Researcher: The target is an ASCH domain protein: MAMRHELKTVNPWFTDIIEGRRDFDVRKNDRGYSVGDLLVLREWTGSNYTARKVEKVVKYILRGEDFSEGVKPGYVVLGF

The starting antibody Fv, numbered sequentially along its heavy (HC) and light (LC) chains, is: VH: QVQLQQSGAELVKPGASVKLSCKASGYTSTDPFSYWVKQRPGQGLEWIGEIDTDSDQPNFNEKFKSKATLTVDKSSSTAYMQLSSLTSEDSAVYYCTRGVPFAYWGQGTLVTVSA VL: DIQMTQSPASLSVSVGETVTITCRASENDNFIRAWYQQKQGKSPQLLVYAADILQDGVPSRFSGSGSGTQYSLKINSLQSEDFGSYYCQHSFWLPETFGGGTKLEIK

Predicted starting complex, target first:
């Protein structure tokens, strides 16, 4: 079963994602992401959720452990 | 296994208020919002609003903003919806849901407003 | 608000037939798209999310497709347990919106 992950996403990254300029997200690997997982990205002001949210399916994962020169170990780049 | 257990059916008079409850068990907070949906007999689904169970901040469908009040009791994992100034248009089944999209649904609470 | 147009409103078909239900949104947003099944007297149940991903436990005869303003639910080789009402959902801004529903009846 694909996992569902709710993620706080701040601007300008949230806006870049919904407008199609940003097809990835970089974050700490605190949840064990897998290809096929659903990301529910909720726009976050730093204090509150707004009304905006979007779903993205993880297509690709670059793990910091596999490319430590470019991505800090313990972090992932989630492509969608 | 996630369960949303809603309070029992209500028979109420016009002008009264009713408070519905929805207790969650087995839900591990992948989405902190609790949602409410209305369905009148033989009709479709209508979103009423949502409440962030962490901050207690609600958002409403404008149609229901003056009709519904949403609260949450974090210690009991129970969300509440109060419907005020009831009319026959408020006779419906009311569902609580959790998840995005709505993955988990309560069994529904029938509210009947009868003179 | 996003307007959802779901068609057909009702459909009378026989077991074993293939059914397609469509949903059109008033705006071309690719955010949250889901399909729900509601059997008579029961709560709705999620069938499809992210336009084309089946919820766990949903038979493979169900499939979702589409992008942009139009998406569809297809039921291949309809079974007797598939009769009931079907609703699409499109969500991005408040309010959340549902299609008007499709009642699927035995011919």
């Amino acid at each position: 079963m694909a996992m569902r992950h709710e993620l706080k996403t701040v601007n300008p990254w949230f806006t870049d994602i919904i407008e199609g300029r940003r097809d990835f997200d970089v974050r700490k690997n605190d949840r064990g992401y897998s290809v096929g997982d659903l990301l529910v990205l909720r726009e976050w002001t730093g204090s509150n959720y707004t009304a905006r949210k979007v779903e993205k399916v993880v297509k690709y994962i670059l793990r910091g452990e596999d490319f430590s020169e470019g991505v800090k170990p313990g972090y992932v780049v989630l492509g969608f | 296994q996630v369960q949303l257990q809603q309070s029992g059916a209500e028979l109420v008079k016009p002008g009264a208020s009713v408070k519905l409850s929805c207790k969650a068990s087995g839900y591990t907070s992948t989405d902190p919002f609790s949602y409410w949906v209305k369905q009148r007999p033989g009709q479709g689904l209508e979103w009423i609003g949502e409440i962030d169970t962490d901050s207690d901040q609600p958002n409403f469908n404008e149609k229901f903003k003056s009709k519904a009040t949403l609260t949450v009791d974090k210690s009991s994992s129970t969300a509440y919806m109060q419907l005020s100034s009831l009319t026959s248009e408020d006779s419906a089944v009311y569902y609580c849901t959790r998840g995005v999209p709505f993955a988990y649904w309560g069994q529904g609470t029938l509210v009947t407003v009868s003179a | 608000d996003i307007q959802m147009t779901q068609s057909p409103a009702s459909l009378s078909v026989s077991v074993g037939e293939t059914v397609t239900i469509t949903c059109r949104a008033s705006e071309n947003d690719n955010f949250i798209r889901a399909w729900y099944q509601q059997k008579q007297g029961k709560s709705p149940q999620l069938l499809v999310y992210a336009a084309d991903i089946l919820q766990d436990g949903v038979p493979s005869r169900f499939s979702g497709s589409g992008s942009g303003t139009q998406y569809s639910l297809k039921i291949n080789s309809l079974q007797s347990e598939d009769f009931g009402s079907y609703y699409c959902q499109h969500s991005f801004w408040l309010p959340e919106t549902f299609g008007g529903g499709t009642k699927l009846e035995i011919k």

Modeller: Every structure and effect here comes from a computed prediction, not a measurement.

Researcher: HC D52 rests against target Y49, and LC S91 grazes target K53. Would you expect HC D52->G + LC S91->D to loosen the binder's hold?

Modeller: Yes, the predicted hold loosens, so the starting sequence remains the working design. The variant has no reliable placement on the target, and neither swap can be blamed individually.

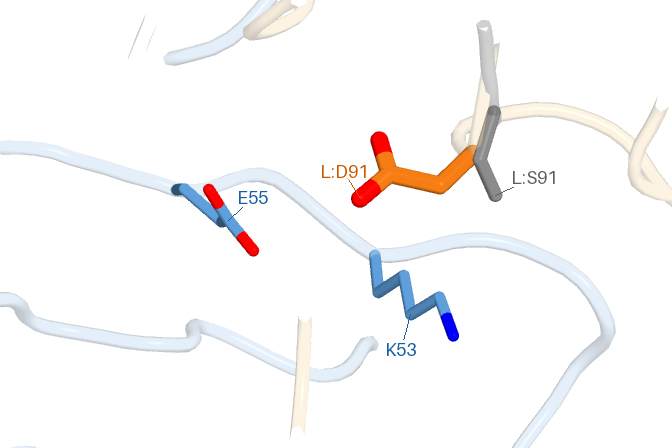
LC S91->D is shown near target K53 and E55, with the old side chain gray, the new one orange and target residues blue. Throughout, dashed lines are the polar contacts of just the one model drawn; the text follows the consensus of the predictions, so the two can differ.

Researcher: LC E96 forms a salt bridge with target K53, while HC D52 meets target Y49. Does HC D52->M + LC E96->W weaken or strengthen the association?

Modeller: It weakens the modelled association, and both swaps are dropped. The new contacts are uncertain. Tryptophan cannot keep the salt bridge, a plausible cost, though methionine may contribute too.

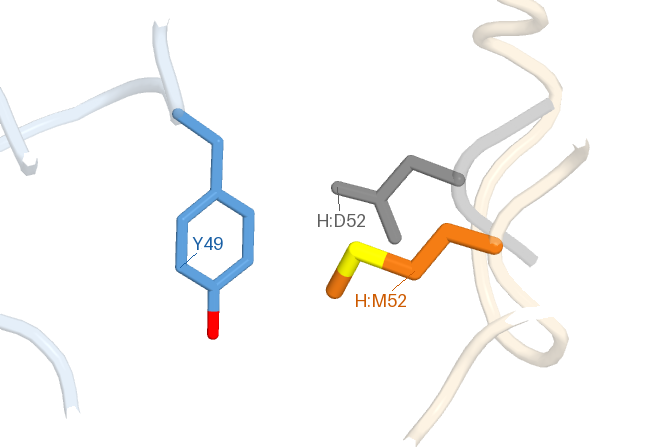
HC D52->M is shown beside target Y49.

Researcher: Back at the serine grazing target K53, is LC S91->R alone going to bind worse?

Modeller: Yes, it is predicted to bind worse, so serine stays. No dependable pose emerges, but a long, positive arginine could crowd the site or repel the lysine.

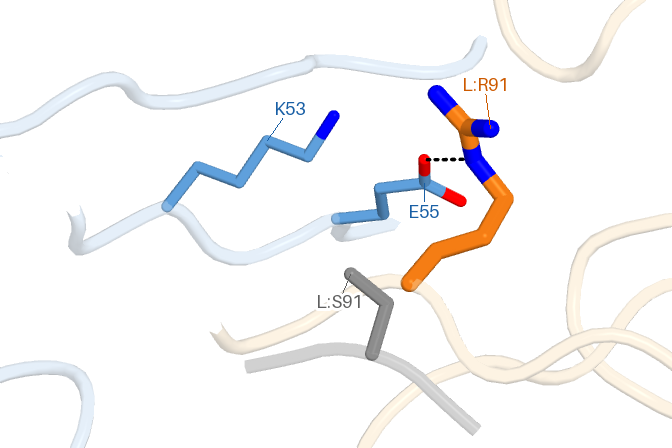
LC S91->R is shown with target K53 and E55.

Researcher: LC I32 lies against target K53 and E55, and framework residue LC Y49 against target R4 and L38. What happens to affinity with LC I32->L + LC Y49->N?

Modeller: Predicted affinity falls, and the pair is set aside. The geometry is unresolved; losing the aromatic ring, shifting the aliphatic branch, or both might spoil the packing.

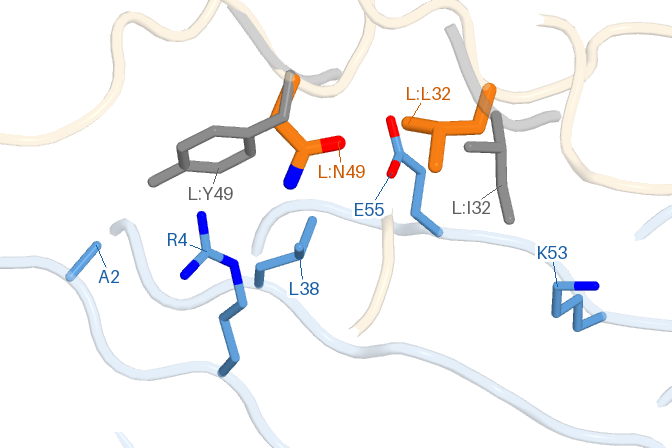
LC Y49->N + LC I32->L is overlaid on the earlier pose, with target R4, L38, K53 and E55.

Researcher: LC Q55, in the second light-chain loop, hydrogen-bonds to target R4. What would you expect LC Q55->E to do to binding strength?

Modeller: Probably strengthen it, by the prediction, so it enters the working design. Glutamate makes a salt bridge with target R4, and adding a complementary charge with little change in shape likely explains the gain. Elsewhere, LC R33 and F92 gain backbone hydrogen bonds to target E55 and K53 respectively, while HC D52 leaves target Y49.

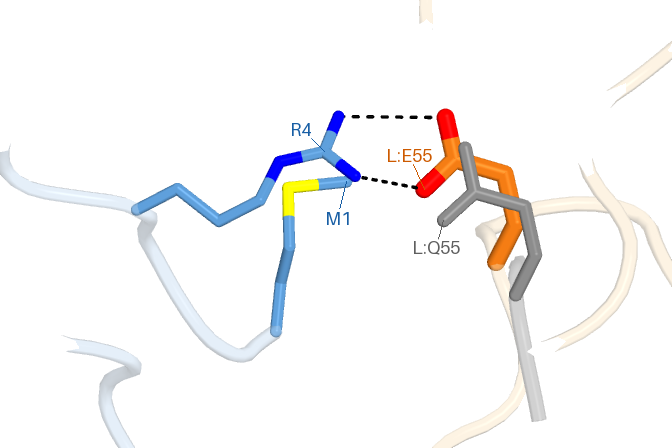
LC Q55->E is shown with target M1 and R4.

Researcher: LC S91 now hydrogen-bonds to target K53. Tell me whether LC S91->E leaves binding better or worse than in the working design.

Modeller: Far worse in the prediction, with no trustworthy pose, so it is rejected. Glutamate looks attractive beside a lysine, but both charges have now fared poorly here. That suggests the position needs something small and neutral.

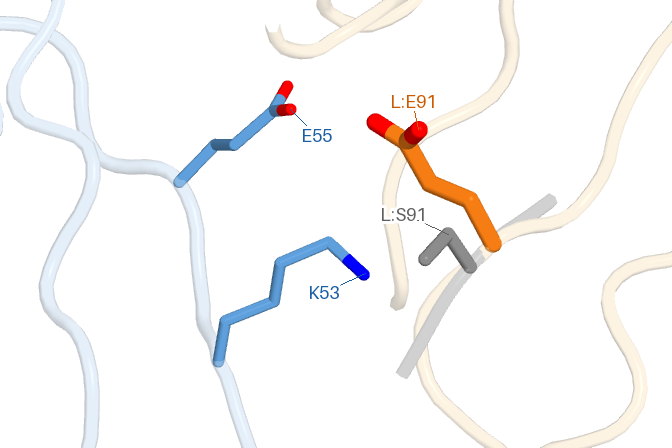
LC S91->E is shown near target K53 and E55.

Researcher: LC W93, in the third light-chain loop, leans on target A51 and R52. Would you expect LC W93->L to loosen the hold?

Modeller: No, the computed hold is about unchanged, and tryptophan stays. Leucine keeps the contact with target R52, though LC F92 loses target V54. The large ring appears dispensable in this setting.

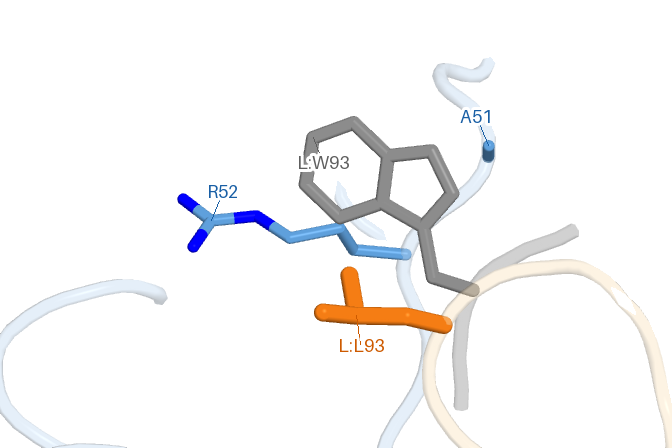
LC W93->L is shown with target A51 and R52.

Researcher: HC D31 touches target E6 and forms a salt bridge with target R42, to which HC Y35 hydrogen-bonds. HC F33 contacts target R42 and Y49; LC Y49 contacts target R4 and L38. Does HC D31->R + HC F33->I + HC Y35->F + LC Y49->F weaken or strengthen association?

Modeller: It greatly weakens the predicted association, and nothing is kept. The binder cannot be placed reliably. Three swaps alter partners of target R42, reversing a charge and removing a ring and a hydroxyl, which may together disrupt that site.

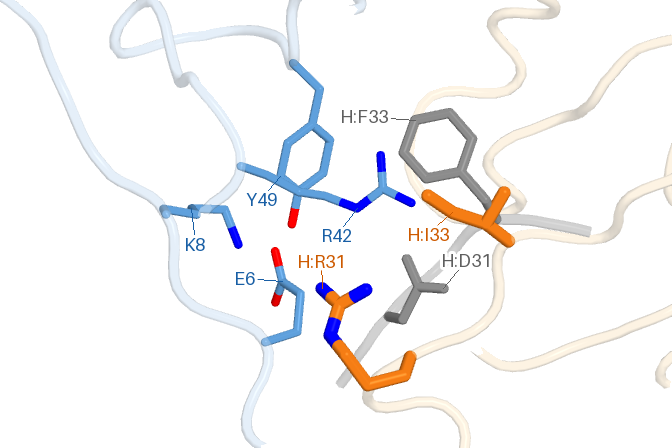
HC D31->R + HC F33->I is overlaid on the earlier pose, with target E6, K8, R42 and Y49.

Researcher: In the first light-chain loop, LC N30 hydrogen-bonds to the backbone of target I18. LC I32 meets target K53 and E55; LC F31 brushes that glutamate, and LC R33 makes a backbone hydrogen bond to it. Is LC N30->Y + LC F31->K + LC I32->V + LC R33->F going to bind worse?

Modeller: No, about equally in the model, so the working design stands. The tyrosine rests on target I18, the valine on target V54 and E55, the lysine skims target E55, and the phenylalanine has no lasting contact. New backbone hydrogen bonds from LC S91 and L94 may offset the lost bonds.

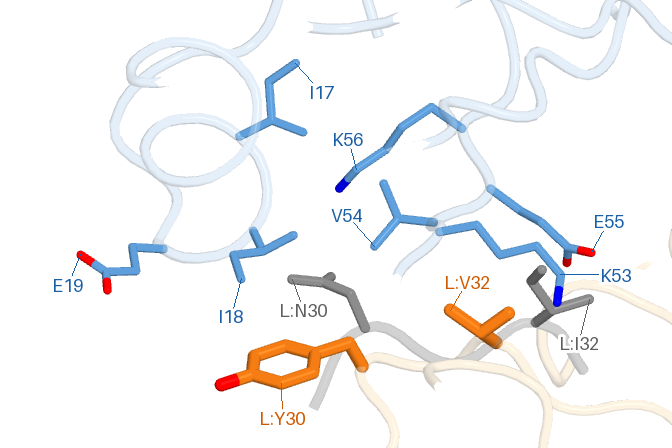
LC I32->V + LC N30->Y is shown with target I18, K53, V54 and E55.

Researcher: HC D31 still touches target E6 and pairs with target R42. What happens to affinity with HC D31->N alone?

Modeller: Computed affinity falls, so the swap is discarded. The pose is uncertain, but asparagine keeps roughly the same shape without the charge, suggesting the salt bridge helps in this design.

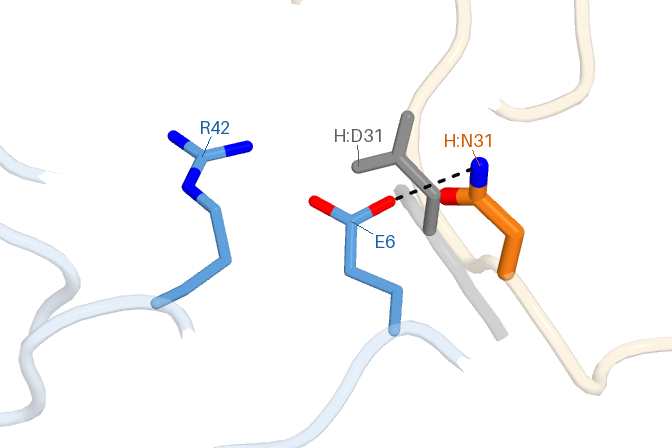
HC D31->N is shown beside target E6 and R42.

Researcher: LC Y49 sits against target R4 and L38. What would you expect LC Y49->W to do to binding, if anything?

Modeller: The prediction is weaker binding, so tyrosine remains. There is no reliable pose to explain it, though the larger ring may not fit.

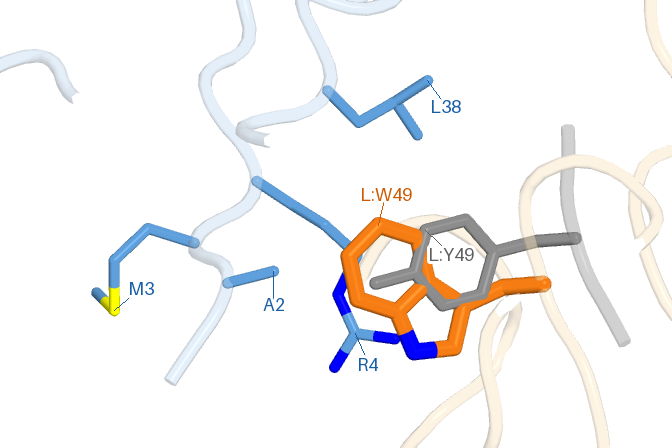
LC Y49->W is shown with target A2, M3, R4 and L38.

Researcher: HC A103 only brushes target R4, and LC I53 target G36 and V57. HC D31 still meets target E6 and R42, and LC N30 the backbone of target I18. Does HC D31->I + HC A103->D + LC N30->Y + LC I53->Y leave binding better or worse?

Modeller: Better, as modelled, and all four carry forward. HC D103 forms a salt bridge with target R4, and LC Y53 settles on target V57. HC I31 just grazes target E6, while LC Y30 has no consistent partner. The new contacts may outweigh the lost bridge to target R42, but no single swap can take the credit.

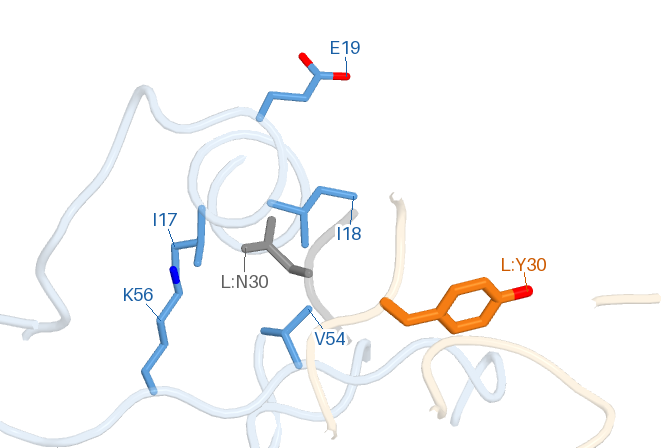
LC N30->Y is shown near target I17, I18 and E19.

Researcher: LC F92 nestles against target I18 and R52, and its backbone hydrogen-bonds to that of target K53. Would you expect LC F92->I to loosen the hold?

Modeller: Yes, the predicted hold loosens, so phenylalanine is retained. Isoleucine makes only glancing contact with target A51, R52 and K53. The ring probably supplies reach and helps seat the backbone.

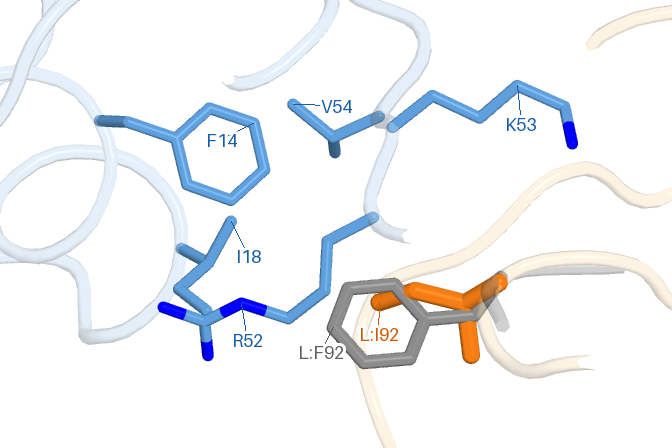
LC F92->I is shown with target F14, I18, R52, K53 and V54.

Researcher: HC P32 contacts target E6 and Y49, while HC F102 has no stable target contact. Does HC P32->L + HC F102->M weaken or strengthen association?

Modeller: It strengthens the computed association, and both join the working design. Leucine touches target E6; methionine finds no steady partner. Elsewhere, HC D54 gains a salt bridge with target K8, HC P101 meets target L38, and LC W93 hydrogen-bonds to the backbone of target T50, although HC T30 and V100 lose contacts. The benefit may be indirect, through loop rearrangement.

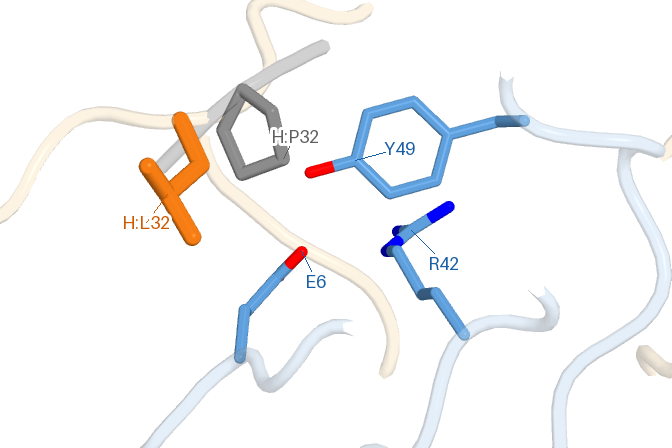
HC P32->L is shown with target E6, R42 and Y49.

Researcher: HC P101, in the third heavy-chain loop, now lies on target L38. Is HC P101->S going to bind worse?

Modeller: Yes, predicted binding is far worse, and proline stays. No convincing pose remains. Serine is more polar and flexible, so it may sacrifice both nonpolar packing and loop shape.

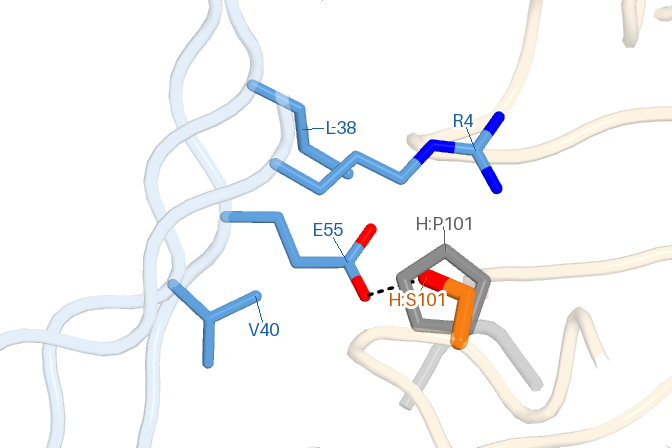
HC P101->S is shown with target R4, L38, V40 and E55.

Researcher: HC F33, in the first heavy-chain loop, presses against target R42 and Y49. What happens to affinity with HC F33->W?

Modeller: Predicted affinity rises, and the swap is kept. Tryptophan preserves both contacts and also reaches target E6, probably because its broader ring covers more of this patch.

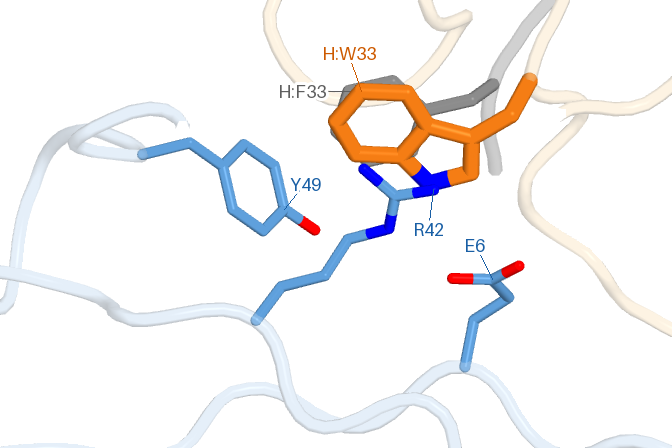
HC F33->W is shown beside target E6, R42 and Y49.

Researcher: HC V100 touches target K53 and makes a backbone hydrogen bond to target R4. LC I32 lies along target K53, V54 and E55. What would you expect HC V100->S + LC I32->V to do to binding?

Modeller: Weaken it greatly, according to the prediction, so neither is adopted. Serine keeps the backbone bond and adds a hydrogen bond to target E55, but loses target K53; valine retains only target E55. HC Y35 and LC A50 also lose their bonds to target R42 and E55 respectively. The added polar bond apparently cannot repay these losses, though the swaps' shares are unknown.

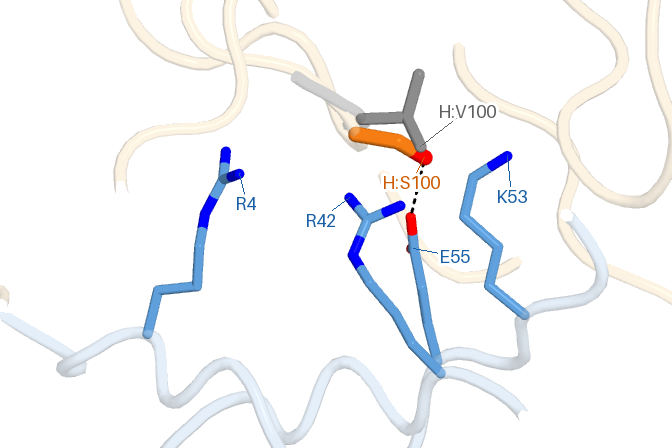
HC V100->S is shown with target R4, R42, K53 and E55.

Researcher: Which design comes out best overall?

Modeller: The one carrying HC D31->I + HC P32->L + HC F33->W + HC F102->M + HC A103->D + LC N30->Y + LC I53->Y + LC Q55->E. It is predicted to bind far better than the start, with moderate confidence in its interface.

Its sequence is: VH: QVQLQQSGAELVKPGASVKLSCKASGYTSTILWSYWVKQRPGQGLEWIGEIDTDSDQPNFNEKFKSKATLTVDKSSSTAYMQLSSLTSEDSAVYYCTRGVPMDYWGQGTLVTVSA VL: DIQMTQSPASLSVSVGETVTITCRASENDYFIRAWYQQKQGKSPQLLVYAADYLEDGVPSRFSGSGSGTQYSLKINSLQSEDFGSYYCQHSFWLPETFGGGTKLEIK

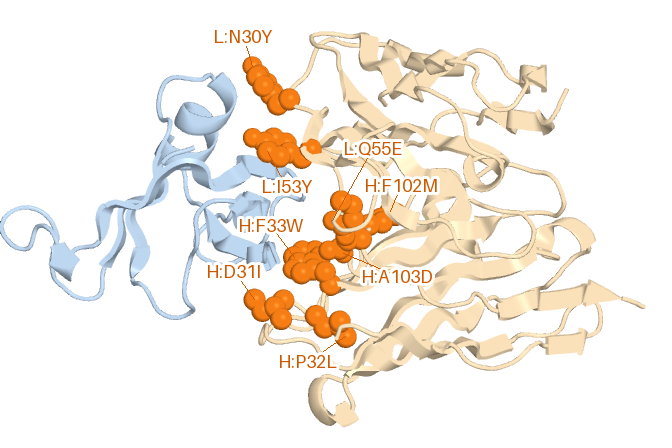
The whole final complex shows the target in pale blue, the binder in pale orange and side chains changed from the start as orange spheres.

Researcher: What does this target want from a binder?

Modeller: The predictions favor acidic partners for its basic residues: HC D103 for target R4, HC D54 for target K8 and LC E96 for target K53. Glutamate at LC 55 also helps when introduced, though its bridge is not among the final contacts.

They favor aromatics at HC W33, across target E6, R42 and Y49; at LC F92, against target F14, I18, R52 and V54; and at LC Y49, on target L38. HC P101 is best left as proline, and HC V100 and LC I32 appear to supply useful aliphatic packing around target K53.

They argue against charge at LC 91, tryptophan at LC 49, isoleucine at LC 92, serine at HC 101, trimming HC 100 and LC 32 together, and stripping several partners from target R42 at once.